User: The target is an SRPBCC family protein, and the site is a helical stretch with its neighboring loops.

Target sequence: MATVRVEATISVAAHRVWDAVADVGAVHRRLLPGRVANARIEGDIRILTMPDGSQIRELIVSIDHSLRRMAYTVVEGQRLPLAYHHAAFQVFDDGERCRLVWLTDVLPHAMEAAVRARVERGIAEIAQTLEAGDA

Starting minibinder, 66 residues: MSALERAERLQSRIGRNLKDKEFFKEARIEFDELMEELKKQGKFKEVKLAKAAFEELADEVDYYNN

Folding the sequences together gives this model.
């Protein structure tokens, strides 16, 4: 079970949620302000500064506006000792709302429970942030 | 079932019960015993990985209970 899939229904139109997800340098403001202190882009690399001052470097693999899918991988600063990481957000229409799906593939399999707990909390925080910004 | 498989199942149970402090207290005791079993088997890399994952779960338990 190396794949973790979490989903949130967000009371915000899909194109607005996608705009926030695709704005990868603004993750610390638009998606996860309580979890990420700062984010910046250097080429294809997103550099996150965490509240404790540590840094995580992520490669932005794809921003696909047709699929409303953004994929990334952690390349340095992993807090869990992952041998492999790939994640993606994808936004789907749901009438006046949308569905945000977060898929994360990891190795080793032993990391699944820890990753699931992290992303379950993360997607809930993302949904709250997006809904509060739209209210 | 191997000590490694038991540790993975225990961590999955913790993930499903993050709001249960009493379960977590018992789970920590069992986890420590499993880590000692793995050490006796010479599986030190596995112990290091399992402890990192357990610490993340412990942080999530703290979040939901404070």
């Amino acid at each position: 079970m190396a794949t973790v899939r979490v989903e949130a229904t967000i009371s915000v139109a899909a194109h607005r949620v996608w705009d926030a997800v695709a704005d990868v340098g603004a993750v610390h403001r638009r998606l996860l302000p309580g979890r990420v202190a700062n984010a910046r882009i250097e080429g294809d690399i997103r550099i996150l500064t965490m509240p404790d001052g540590s840094q995580i470097r992520e490669l932005i693999v794809s921003i696909d506006h047709s699929l409303r899918r953004m994929a990334y991988t952690v390349v340095e600063g992993q807090r869990l000792p992952l041998a492999y990481h790939h994640a993606a957000f994808q936004v789907f229409d749901d009438g006046e709302r949308c569905r945000l799906v977060w898929l994360t593939d990891v190795l080793p399999h032993a990391m699944e429970a820890a990753v699931r707990a992290r992303v379950e909390r993360g997607i809930a925080e993302i949904a709250q942030t997006l809904e509060a910004g739209d209210a | 079932m191997s000590a490694l498989e038991r540790a993975e199942r225990l961590q999955s149970r913790i993930g499903r019960n993050l709001k249960d402090k009493e379960f977590f207290k018992e789970a920590r005791i069992e986890f420590d015993e499993l880590m000692e079993e793995l050490k006796k088997q010479g599986k030190f890399k596995e112990v290091k990985l399992a402890k990192a994952a357990f610490e993340e779960l412990a942080d999530e338990v703290d979040y939901y209970n404070n």

How do they meet?

Reply: Mostly through binder helix 3. Its Leu49, Ala52 and Ala53 cover the target's Pro81 and Met111, while its Glu56, Leu57, Glu60 and Tyr63 follow the target helix from Ala113 to Arg121. All structures and outcomes here are computed, and none has been tested experimentally.

User: The first step combines Glu56Met and Leu57Tyr. What happens?

Reply: Binder Glu56 touches target Ala114 and forms a salt bridge with Arg118, while binder Leu57 rests on target Ala113 and Ala114. The pair scores below the start, which remains the parent sequence. No reliable binding arrangement emerges. Lost charge pairing or crowding by tyrosine could be responsible.

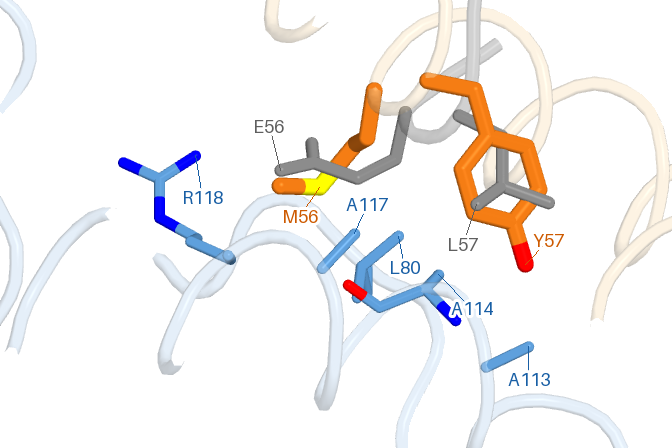
Glu56Met and Leu57Tyr near target Ala113, Ala114 and Arg118, with old side chains gray, new ones orange and target residues blue. These views use one predicted model apiece and draw its polar contacts as dashes; the discussion ignores those that don't recur across predictions.

User: What about Gly15Val, at a helix 1 position with no steady target contact?

Reply: It comes out far ahead in the prediction and enters the parent sequence. Valine lies against target Ala113, Arg116 and Ala117. Binder Leu49 also reaches target Pro108, while binder Glu8 leaves target Ala110. Valine probably fills a space over the small alanines that glycine leaves empty.

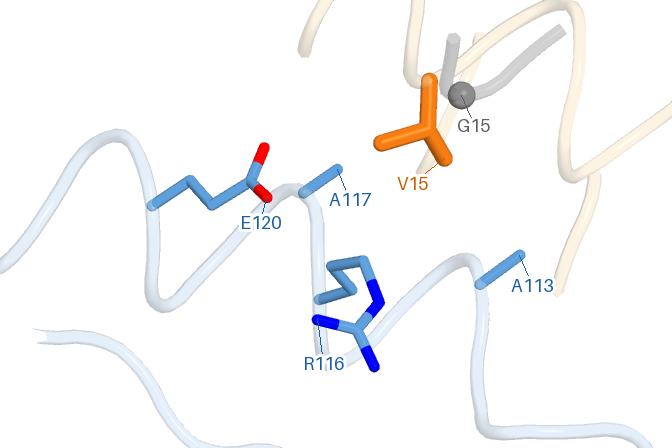
Gly15Val beside target Ala113, Arg116 and Ala117.

User: Binder Glu55, in helix 3, has no regular partner on the target. How does Glu55Lys fare?

Reply: It is predicted to impair binding. Lysine finds no partner either, and binder Leu57 loses target Ala114. A positive charge may be unwelcome near this arginine-rich surface.

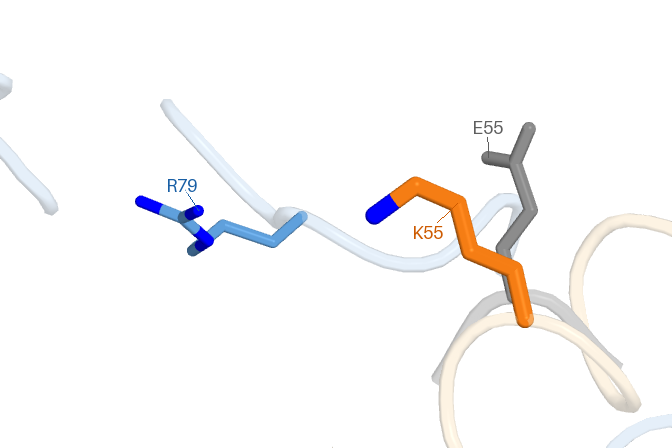
Glu55Lys with target Arg79.

User: And Glu56Phe, replacing the glutamate that meets target Ala114 and Arg118?

Reply: This scores above the parent sequence and is kept. The ring contacts target Arg79, Leu80, Ala114 and Arg118, though binder Glu60 loses target Ala117. Broader packing across loop and helix apparently outweighs the lost salt bridge.

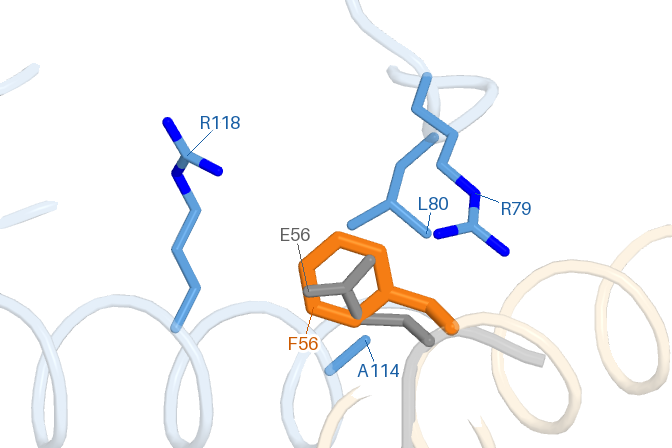
Glu56Phe among target Arg79, Leu80, Ala114 and Arg118.

User: Next, Phe56Trp enlarges that ring, and Tyr63Glu replaces a tyrosine that touches target Arg121 and hydrogen-bonds to Glu125. What is the result?

Reply: Together they are predicted to be very harmful. Tryptophan keeps the same four neighbors, and glutamate still touches Arg121 but lacks the hydrogen bond. Binder Leu18 and Glu60 gain contact with target Ala117. Either an oversized ring or the missing tyrosine could explain the drop.

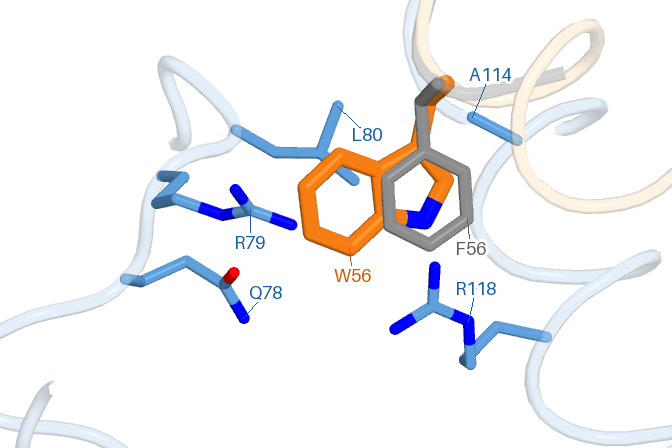
Phe56Trp among target Arg79, Leu80, Ala114 and Arg118.

User: Binder Glu8, in helix 1, now only grazes target His109. What does Glu8Ile do?

Reply: It scores far below the parent sequence, and the binder cannot be placed with confidence. So faint an original contact does not explain so large a loss.

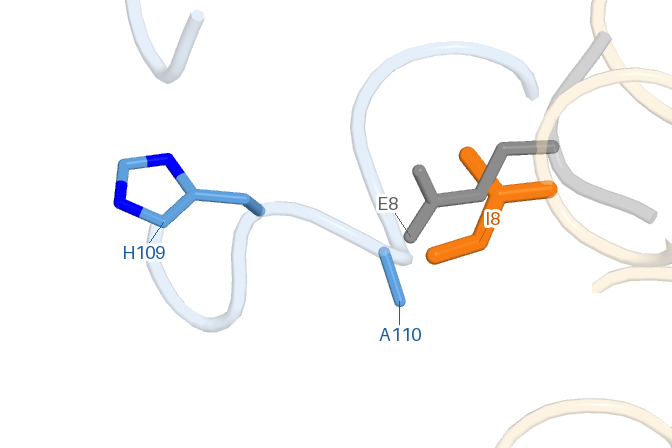
Glu8Ile near target His109 and Ala110.

User: How about Lys21Leu in helix 2, where the lysine does not engage the target?

Reply: It is predicted to be harmless but brings no gain, so it is not kept. Leucine also stays out of the interface, which probably explains the tie.

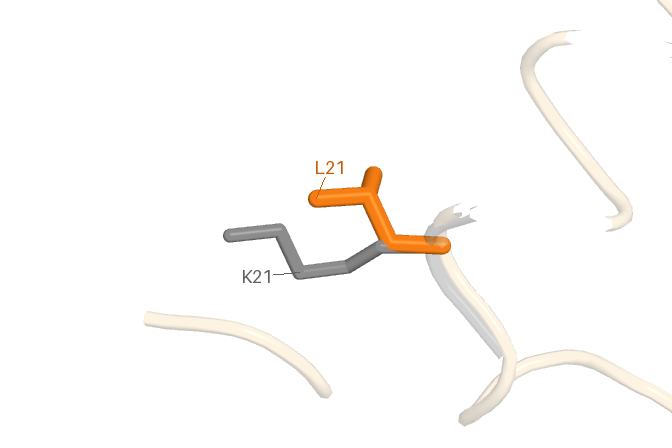
Lys21Leu, with no target residue close enough to draw.

User: Binder Glu60 forms a salt bridge with target Arg121. What follows from Glu60Thr?

Reply: The variant falls far behind in the prediction and has no dependable pose. Threonine is short, uncharged and less suited to helices, so it may cost both the bridge and some helix stability.

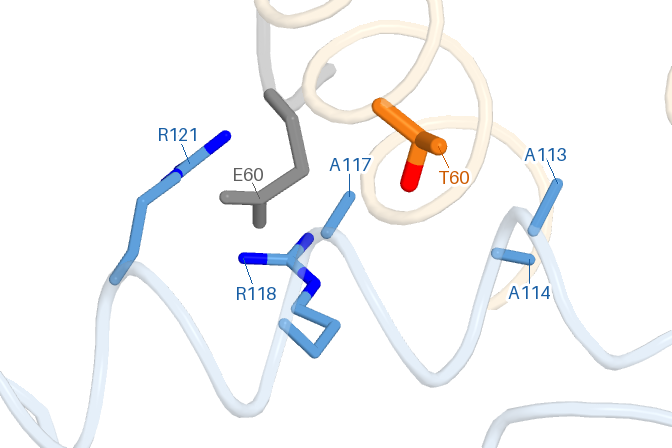
Glu60Thr near target Ala117, Arg118 and Arg121.

User: What if Val15Gly removes the side chain lying on target Ala113, Arg116 and Ala117?

Reply: That is predicted to impair binding, and valine stays. Glycine holds none of those contacts, consistent with valine filling a gap.

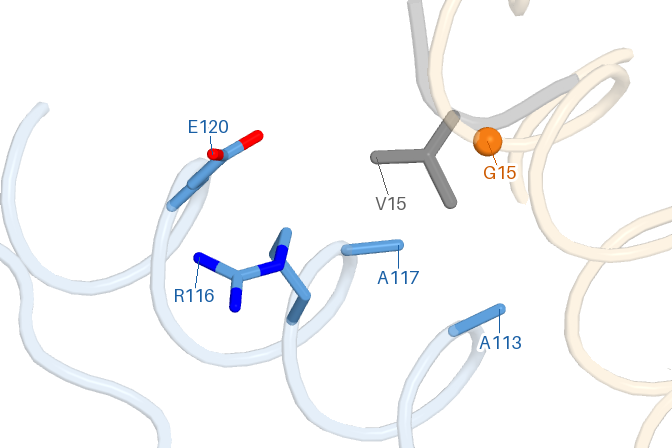
Val15Gly beside target Ala113, Arg116 and Ala117.

User: Leu4Glu and Arg16Asp come together in helix 1, where neither old residue has a lasting target contact. How do they do?

Reply: They come out ahead in the prediction, and both join the parent sequence. Binder Asp16 forms a salt bridge with target Arg116, while binder Glu4 has no target partner. Binder Ser12 gains a backbone hydrogen bond to Arg116, and binder Glu8 hydrogen-bonds to target His109 and touches Ala110. Turning repulsion into attraction at position 16 is a plausible reason, but this step does not separate the two mutations.

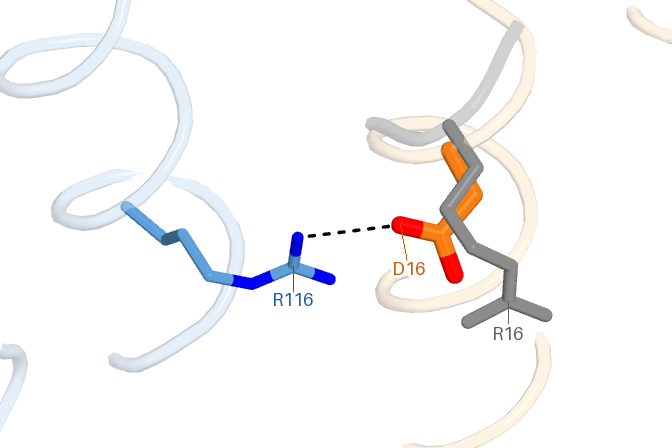
Arg16Asp with target Arg116.

User: Binder Ser12 now hydrogen-bonds to target Arg116. What about Ser12Trp?

Reply: It scores far below the parent sequence. Tryptophan lies against target Glu112, Ala113 and Arg116, and helix 3 gains some contacts. However, the serine's hydrogen bonds disappear, as do binder Asp16's salt bridge and some packing by binder Glu8 and Val15. The bulky ring probably displaces its neighbors.

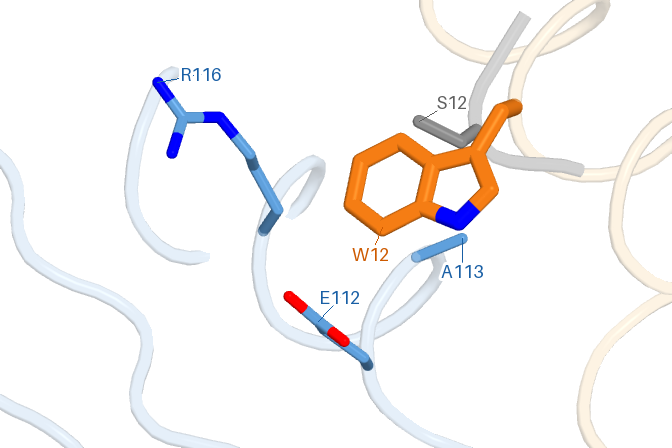
Ser12Trp near target Glu112, Ala113 and Arg116.

User: Asp16Thr and Tyr63His replace the residues meeting target Arg116 and Arg121, respectively. What is their effect?

Reply: The pair is predicted to impair binding greatly. Histidine touches Arg121 and hydrogen-bonds to it, but threonine makes no stable contact, and binder Ser12 loses its bonds to Arg116. The loss of that polar network may be the cause, though histidine could contribute.

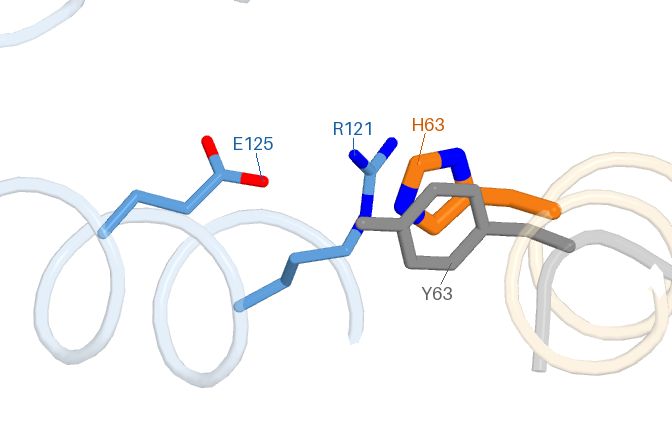
Tyr63His with target Arg121 and Glu125.

User: In helix 3, binder Leu49 sits against target Pro81 and Met111. How does Leu49Phe compare?

Reply: It comes out behind in the prediction. Phenylalanine keeps both contacts and adds target Pro108, so the contacts alone do not explain the result.

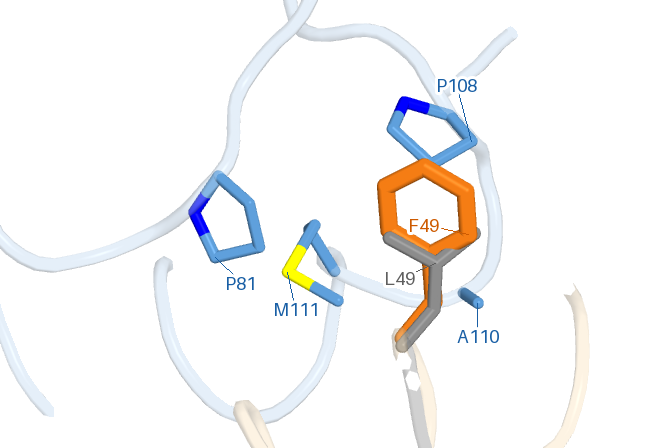
Leu49Phe near target Pro81, Pro108 and Met111.

User: On the same helix, binder Asp59 pairs with target Arg79. And Asp59Glu?

Reply: It scores below the parent sequence, although the salt bridge survives. The longer side chain may fit less neatly or be more costly to hold still.

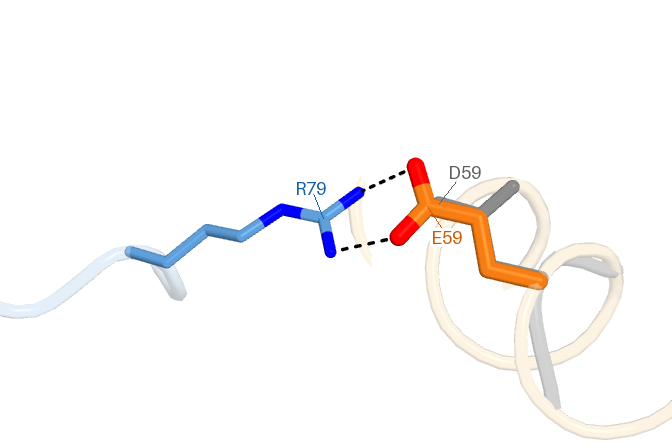
Asp59Glu with target Arg79.

User: Binder Gln11, in helix 1, lightly brushes target Ala110 and Ala113. What does Gln11Ile change?

Reply: It is predicted to be very harmful. Isoleucine only skims Ala113. Binder Glu8 loses target His109 and Ala110, and binder Ser12 loses its backbone bond to target Arg116, although helix 3 picks up contacts with target Pro108 and Glu125. The branched side chain may shift how helix 1 sits.

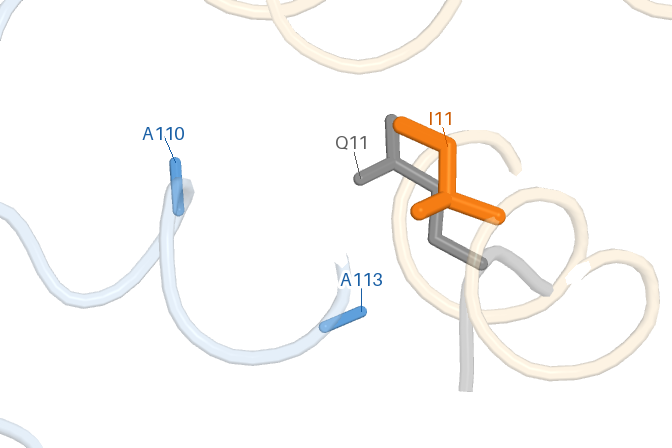
Gln11Ile near target Ala110 and Ala113.

User: What does Val15Gly do in the current parent sequence, where valine still covers target Ala113, Arg116 and Ala117?

Reply: Here it scores far below. Glycine loses those contacts, and the hydrogen bonds from binder Glu8 and Ser12 to target His109 and Arg116 go too. Valine seems to support the surrounding polar contacts as well as providing its own packing.

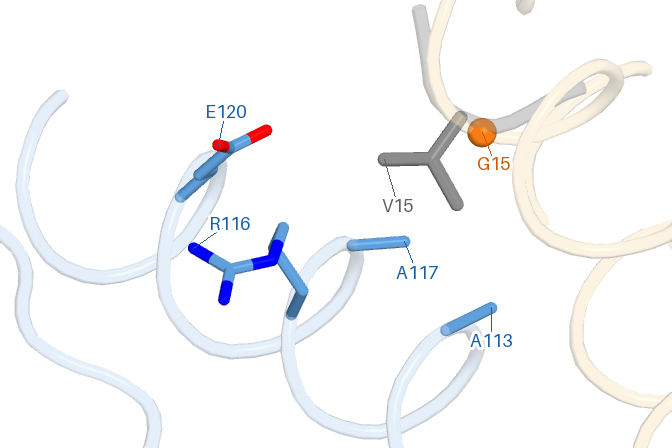
Val15Gly with target Ala113, Arg116, Ala117 and Glu120.

User: Which design ranks highest overall?

Reply: The one carrying Leu4Glu, Gly15Val, Arg16Asp and Glu56Phe. It scores far above the start, and its interface is predicted with confidence.

Its sequence: MSAEERAERLQSRIVDNLKDKEFFKEARIEFDELMEELKKQGKFKEVKLAKAAFEFLADEVDYYNN

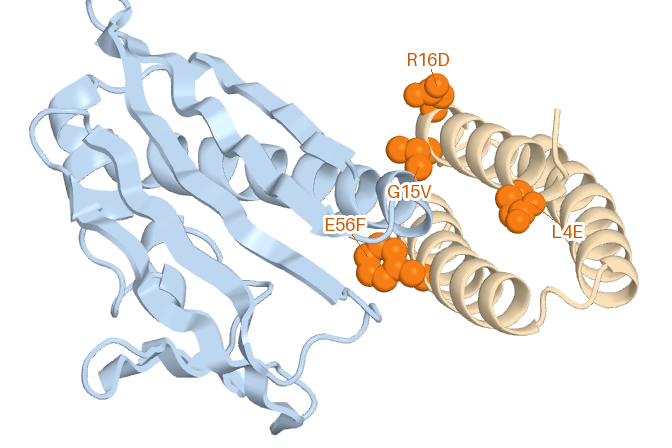
The final complex, with the target pale blue, the binder pale orange and side chains that differ from the start as orange spheres.

User: So what does this target want from a binder?

Reply: The predictions favor nonpolar packing along the target's alanine-rich helix, bordered by acidic partners for its arginines. On the binder, that means valine at 15, phenylalanine at 56 between the target's loop and helix, and leucine rather than phenylalanine at 49. Binder Ala52, Ala53 and Leu57 complete this surface.

Around it, binder Asp16, Asp59 and Glu60 pair with target Arg116, Arg79 and Arg121, respectively. Binder Glu8 and Ser12 supply hydrogen bonds, and binder Tyr63 and Tyr64 lie against target Arg121.

The predictions disfavor glycine at binder position 15, isoleucine at 8 or 11, tryptophan at 12, lysine at 55, a longer acid at 59 and threonine at 60. Replacements at 57 and 63 fall behind only in paired mutations, so the preferences there are less certain.